Student: A tryptophan stands out among the leucines of this site on FliS, the flagellar secretion chaperone from Atribacterota. We start with these chains.

Target: MNAYMNVVRSYKQNDIDTSSPLRLVVLLYDGAIRFFQLSEKAYSEGDTGKARMYILRAEKIILELLSSLNFEEGGEIAENLANLYRFIIGHCAEINETKYREIIGANCKILTGLREAWSQLEREPNPE

Starting minibinder: MSERELEILARIFAAQIGISLETALEMLREIRERRRENPEGFTEEDRERILRKYRRKMRAARRAFRRRYREFMRELGEE

In silico complex, binder last:
């Protein structure tokens, strides 16, 4: 663990102690994206065991978000989010040597879009 | 923000955060009103201050997401 990661980890821990659930959701999307990126890196380096480990860690984050959905209050939007999370999870189960980069890219693209939407909600759009 | 956009956001909040739609609407309308009252001076900290009023209603989600994020950070440090 390098000094940069220690500083980042310390700041993030303090931030989450006071963070709203909205900010925490953005951080969880970032976490899942990071694990998918680390998986792709490990795969490109020939460490398939570590690559699989990172897929499973990313999957845990998505499963938490899926399991927390409230369909009674969220209605159709909750169904749509559930479908996106299940799609990501299904891609994790189908990942293989011939489609590894493609599947990671697709999952990260979905998560990035969700993250950006939630980040705009957290920050609020420009006043116009 | 338009009332339609606010309703969509409230349903997203209700879906993912697990608060009632009524609570989500109340929260977002307060944020919109306070921003309208002071558009040049409304900050992210002001928004967070409003959100803290509703923290008890969001306690379960906050606890679960914070726990998951702490686990992520721990796992990231392992490589």
């Amino acid at each position: 663990m390098n000094a940069y990661m220690n500083v980042v980890r310390s700041y993030k821990q303090n931030d989450i102690d006071t963070s709203s659930p909205l900010r925490l959701v953005v951080l969880l999307y970032d976490g899942a994206i990071r694990f998918f990126q680390l998986s792709e890196k490990a795969y490109s380096e020939g460490d398939t065991g570590k690559a699989r480990m990172y897929i499973l860690r990313a999957e845990k984050i998505i499963l938490e978000l899926l399991s927390s959905l409230n369909f009674e209050e969220g209605g159709e939007i909750a169904e749509n989010l559930a479908n996106l999370y299940r799609f990501i999870i299904g891609h994790c189960a189908e990942i293989n040597e011939t489609k590894y980069r493609e599947i990671i890219g697709a999952n990260c693209k979905i998560l990035t879009g969700l993250r950006e939407a939630w980040s705009q909600l957290e920050r609020e759009p420009n006043p116009e | 923000m338009s009332e339609r956009e606010l309703e969509i956001l409230a349903r997203i909040f209700a879906a993912q955060i697990g608060i009632s739609l009524e609570t989500a609407l109340e929260m977002l309308r307060e944020i919109r009103e306070r921003r309208r009252e002071n558009p040049e001076g409304f900050t992210e900290e002001d928004r967070e201050r409003i959100l803290r009023k509703y923290r008890r209603k969001m306690r379960a989600a906050r606890r679960a997401f914070r726990r998951r994020y702490r686990e992520f950070m721990r796992e990231l440090g392992e490589e």

Tutor: That is the target's Trp118. All structures and binding outcomes here are computational estimates, and none has been measured. Each mutant is compared with the reference, the best design so far.

Student: What does R47I+M58Y do in the binder's third helix?

Tutor: It is a predicted gain and becomes the reference. Ile47 gives up arginine's hydrogen bond to the backbone of target Glu122 but still touches that residue. Tyr58 covers target Ser20 as well as Pro21. Either change could be responsible.

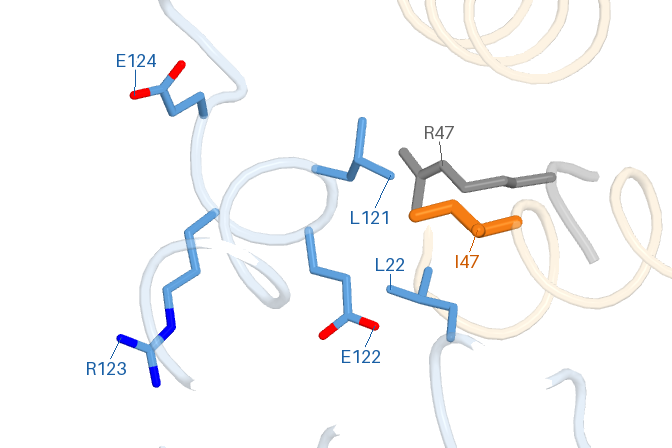
R47I near target Leu121 and Glu122, with the old side chain gray, the new one orange and target residues blue. Each close-up shows one of several predicted models, with close polar atoms joined by dashes; some don't hold up in repeat predictions, and the text doesn't count them.

Student: And Y58W+L76Q, in the same helix?

Tutor: The predicted loss is large, so the reference stays. Trp58 keeps target Pro21 but loses Ser20, while polar Gln76 loses leucine's faint contact with target Leu38. Their effects cannot be separated.

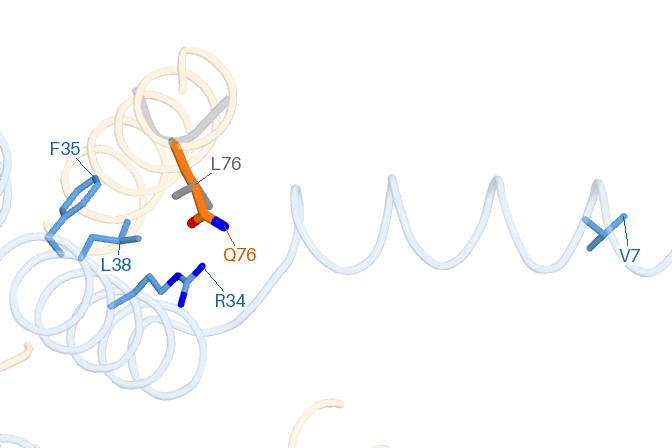
L76Q near target Arg34, Phe35 and Leu38.

Student: What about E75Y, late in that helix?

Tutor: It is predicted to be very damaging. Tyrosine still lies against target Arg57, but the backbone hydrogen bond to it and the salt bridge to Lys60 disappear. This basic patch probably prefers an acid.

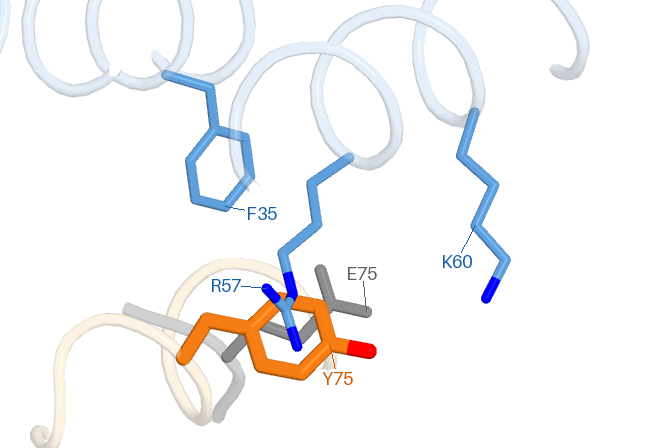
E75Y with target Phe35, Arg57 and Lys60.

Student: I12M+I19V, in the first helix and the following loop?

Tutor: This is predicted to stabilize the complex and is carried forward. Met12 retains target Ile77 and Trp118 and also reaches Ala117, while position 19 only grazes target Glu73 either way. Methionine's flexible reach is a plausible explanation, though the change is not isolated.

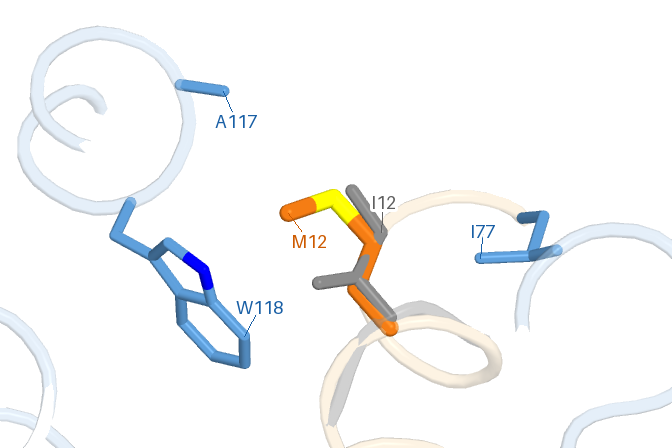
I12M with target Ile77, Ala117 and Trp118.

Student: Suppose position 58 reverts, with Y58M?

Tutor: That is predicted to be tolerated, without displacing the reference. Both side chains rest against target Pro21. The ring seems dispensable, which points to Ile47 as the likelier source of the earlier gain.

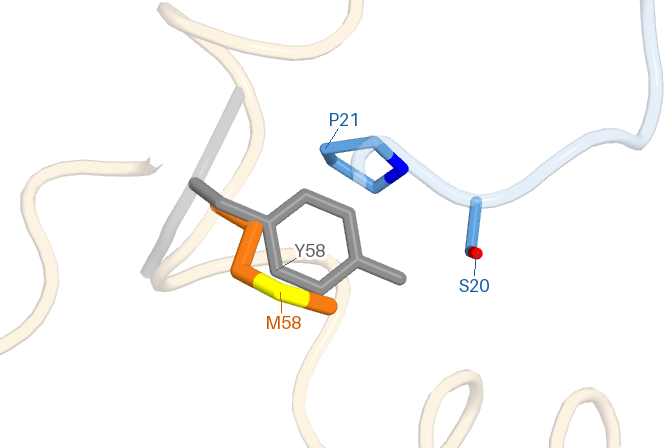
Y58M beside target Ser20 and Pro21.

Student: How does Q16F fare in the first helix?

Tutor: It is expected to be a much weaker binder. Gln16 hydrogen-bonds to target Ser68, Tyr85 and the Leu65 backbone. Phenylalanine trades those bonds for contacts with Val25, Leu69 and Leu81, and its rigid ring may be too bulky there.

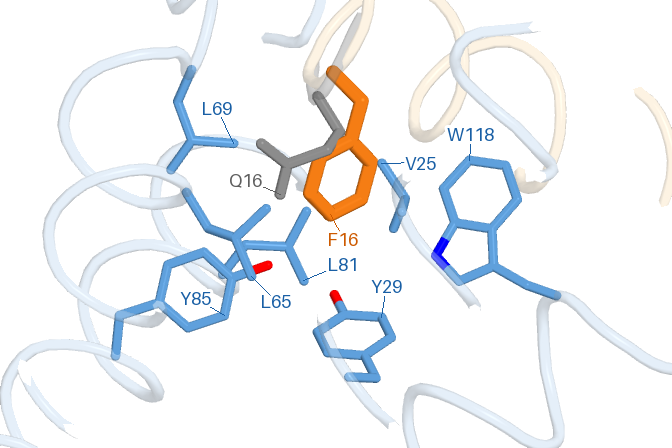
Q16F among target Val25, Leu65, Leu69, Leu81, Tyr85 and Trp118.

Student: A15H+R70E, in the first and third helices?

Tutor: A large loss is predicted, and the mutant cannot be placed reliably. In the reference, Ala15 nestles against target Ala78 and Arg70 pairs with target Asp17. Histidine could crowd the first spot, and glutamate could be repelled at the second.

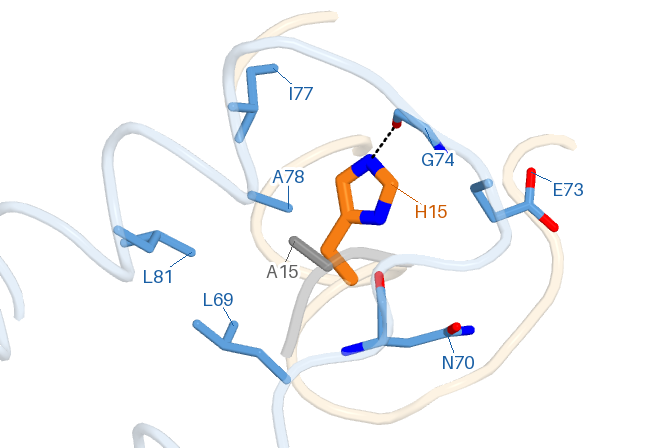
A15H near target Asn70, Ile77 and Ala78.

Student: What happens with E48D, in the third helix?

Tutor: It is predicted to destabilize the complex. Aspartate keeps a hydrogen bond to target Ser20 but loses the bond to its backbone and the salt bridge to Arg23. The charge is the same, so reach appears to matter.

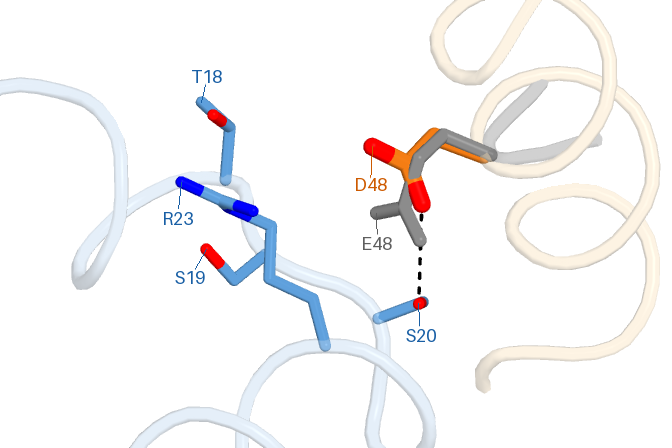
E48D beside target Ser20 and Arg23.

Student: And R35Y+F65T, in the second and third helices?

Tutor: The pair is predicted to be severely damaging, leaving no trustworthy model of the complex. Arg35 normally bonds to the backbone of target Leu121, and Phe65 fills a hydrophobic patch including target Leu24, Val25, Leu28 and Leu65. Threonine probably cannot fill it, though Tyr35 may share the blame.

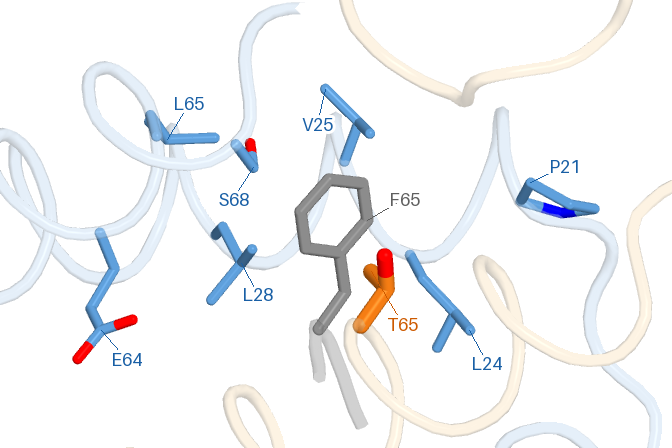
F65T among target Pro21, Leu24, Val25, Leu28 and Leu65.

Student: G18E+L51F, in a loop and the third helix?

Tutor: This brings a large predicted loss. Position 18 still skims target Asn70, and position 51 still meets Ser20 and Leu22. Binder Glu45 loses its salt bridge to target Arg23, but the contacts do little to explain the size of the drop.

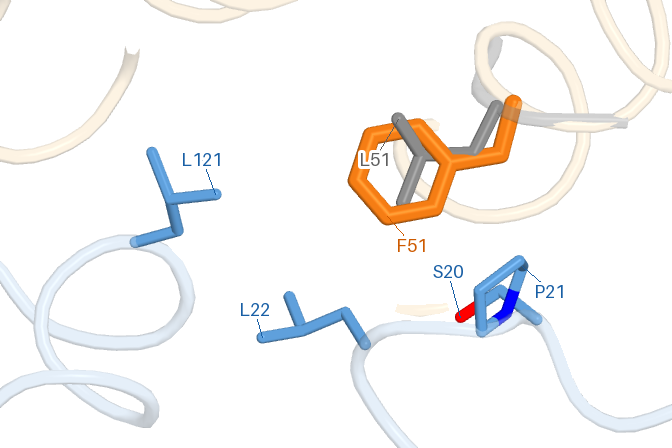
L51F near target Ser20, Leu22 and Leu121.

Student: What about A64W+E79G, in the third helix and at the tail?

Tutor: Expect a far weaker binder. Trp64 presses against target Glu64 and Ser68, while neighboring binder Phe65 loses target Leu65 and Ser68, suggesting crowding. Gly79 also swaps contact with target Leu38 for a backbone hydrogen bond to Tyr54, so the cause is uncertain.

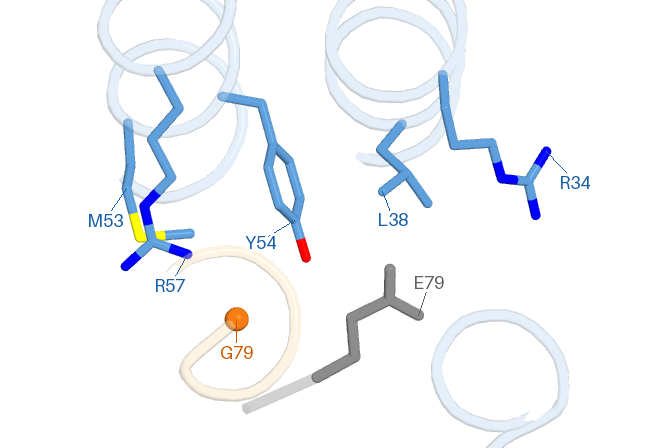
E79G near target Leu38, Tyr54 and Arg57.

Student: I8L, in the first helix?

Tutor: The prediction is neutral, and the reference keeps Ile8. Leucine makes fuller contact with target Ile77, but that extra hydrophobic touch apparently adds little.

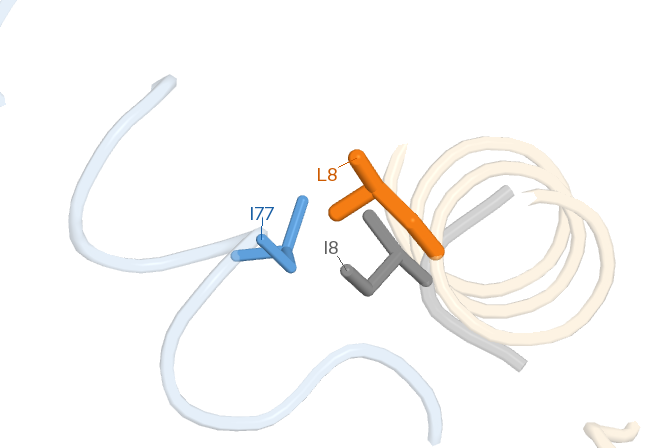
I8L beside target Ile77.

Student: How about Y69D, in the third helix?

Tutor: It is predicted to destabilize the complex greatly. Tyrosine lies across target Ile16, Leu27 and Leu28, whereas aspartate hardly reaches that surface. A short, charged side chain is probably a poor cover for these hydrophobic residues.

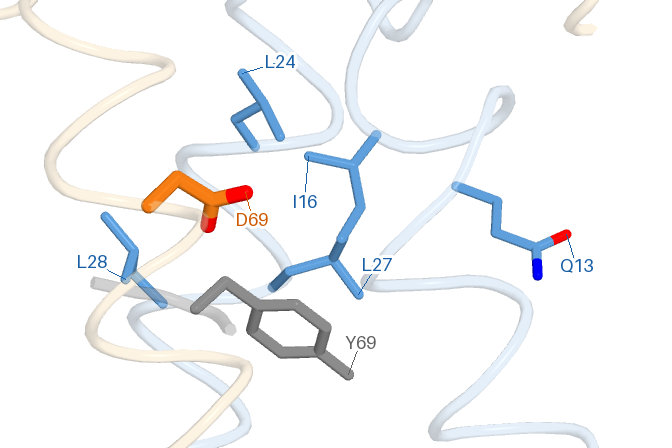
Y69D with target Ile16, Leu24, Leu27 and Leu28.

Student: And E44D+R68K, in that helix too?

Tutor: They give a predicted loss. Asp44 no longer rests against target Glu122, yet remains near its like charge. Lys68 keeps target Leu28 and Glu64 but loses Ile61. Both preserve charge, so reduced packing at either position may be the cost.

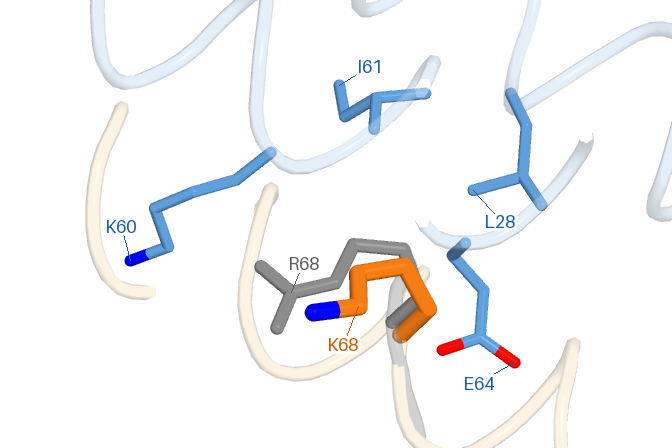
R68K with target Leu28, Lys60, Ile61 and Glu64.

Student: Q16K+R35F, in the first two helices?

Tutor: This mutant is predicted to be highly damaging, and its placement is too uncertain to read contacts from. Lysine might bury a charge in glutamine's largely hydrophobic pocket, and phenylalanine cannot make arginine's side-chain hydrogen bond to the target's Leu121 backbone. Either could matter.

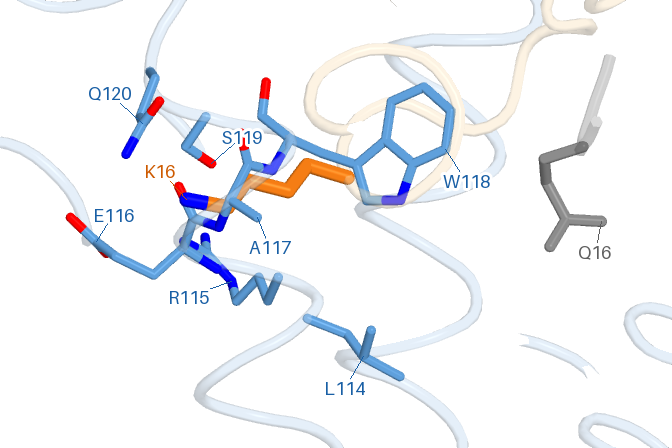
Q16K, with the mutant laid onto the earlier design's pose, and target residues Leu114 through Gln120.

Student: What does L21Y do in the second helix?

Tutor: It is predicted to be tolerated, and the reference stands. Position 21 bonds to target Glu73 through its backbone, which tyrosine does equally well.

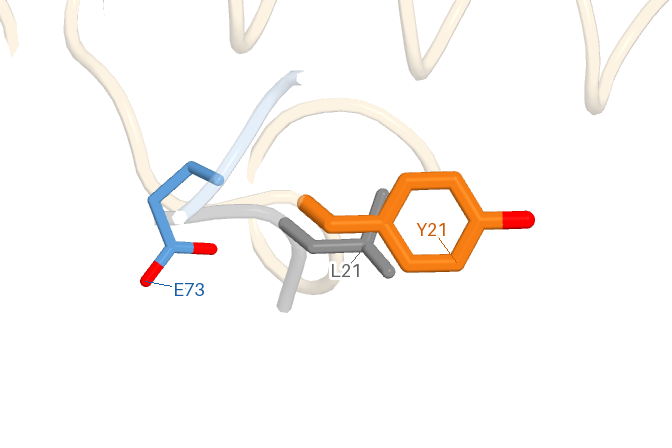
L21Y beside target Glu73.

Student: And Q16T, back in the first helix?

Tutor: Predicted binding is about the same, so Gln16 stays. Threonine loses glutamine's hydrogen bonds and touches target Val25 and Trp118. Those bonds therefore seem optional, and phenylalanine's loss more likely reflects its size or shape.

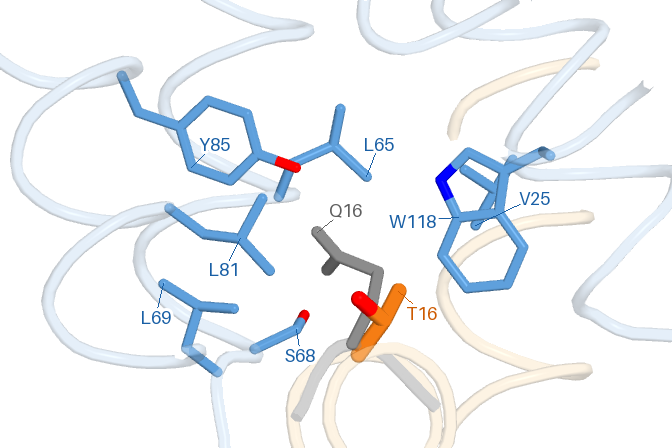
Q16T among target Val25, Leu65, Ser68, Tyr85 and Trp118.

Student: What about F13I, also in the first helix?

Tutor: It is predicted to be advantageous and becomes the reference. Ile13 keeps target Leu22 and Trp118 but drops Leu121, while binder Ile17 gains contact with Leu22. The smaller side chain may let the helix settle more snugly.

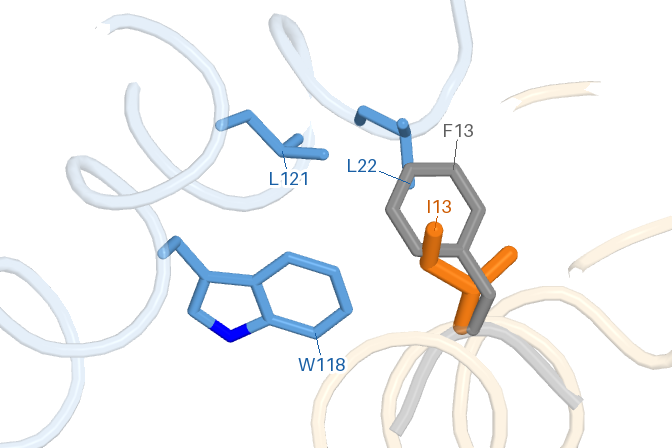
F13I with target Leu22, Trp118 and Leu121.

Student: Which design comes out best overall?

Tutor: That mutant, carrying I12M+F13I+I19V+R47I+M58Y. It has a confidently modelled interface and is expected to be a much stronger binder than the start.

Final sequence: MSERELEILARMIAAQIGVSLETALEMLREIRERRRENPEGFTEEDIERILRKYRRKYRAARRAFRRRYREFMRELGEE

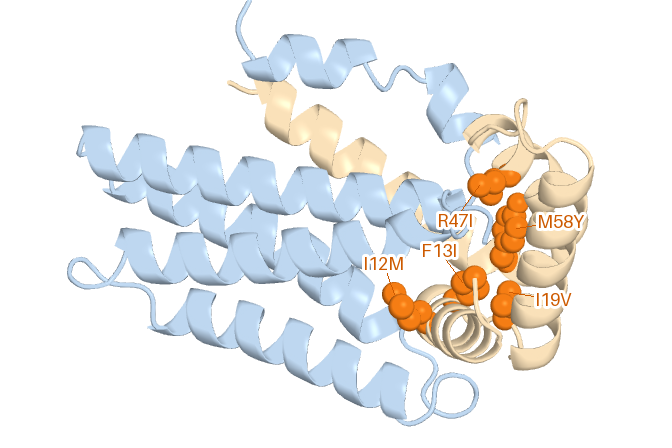
The final complex, with the target pale blue, the binder pale orange and side chains that differ from the start as orange spheres.

Student: So what does this target want from a binder?

Tutor: The predictions favor moderately sized hydrophobic side chains around target Trp118, as with binder Met12 and Ile13, and a neutral, nonbulky glutamine or threonine at binder position 16. In the third helix, they favor Tyr69 and probably Phe65 over the target's leucine-rich surface, with Ile47 by target Leu121 and Glu122. Binder Glu48 and Glu75 supply long acidic side chains near target Arg23 and Lys60, respectively.

Binder positions 8, 21 and 58 allow some variation. Avoid a large ring at 16, a short acid at 48 or 69, and losing the charge at 75. Keeping binder Ala15 and Ala64 small and retaining Arg35, Arg68 and Arg70 also looks prudent, though that evidence comes only from paired changes.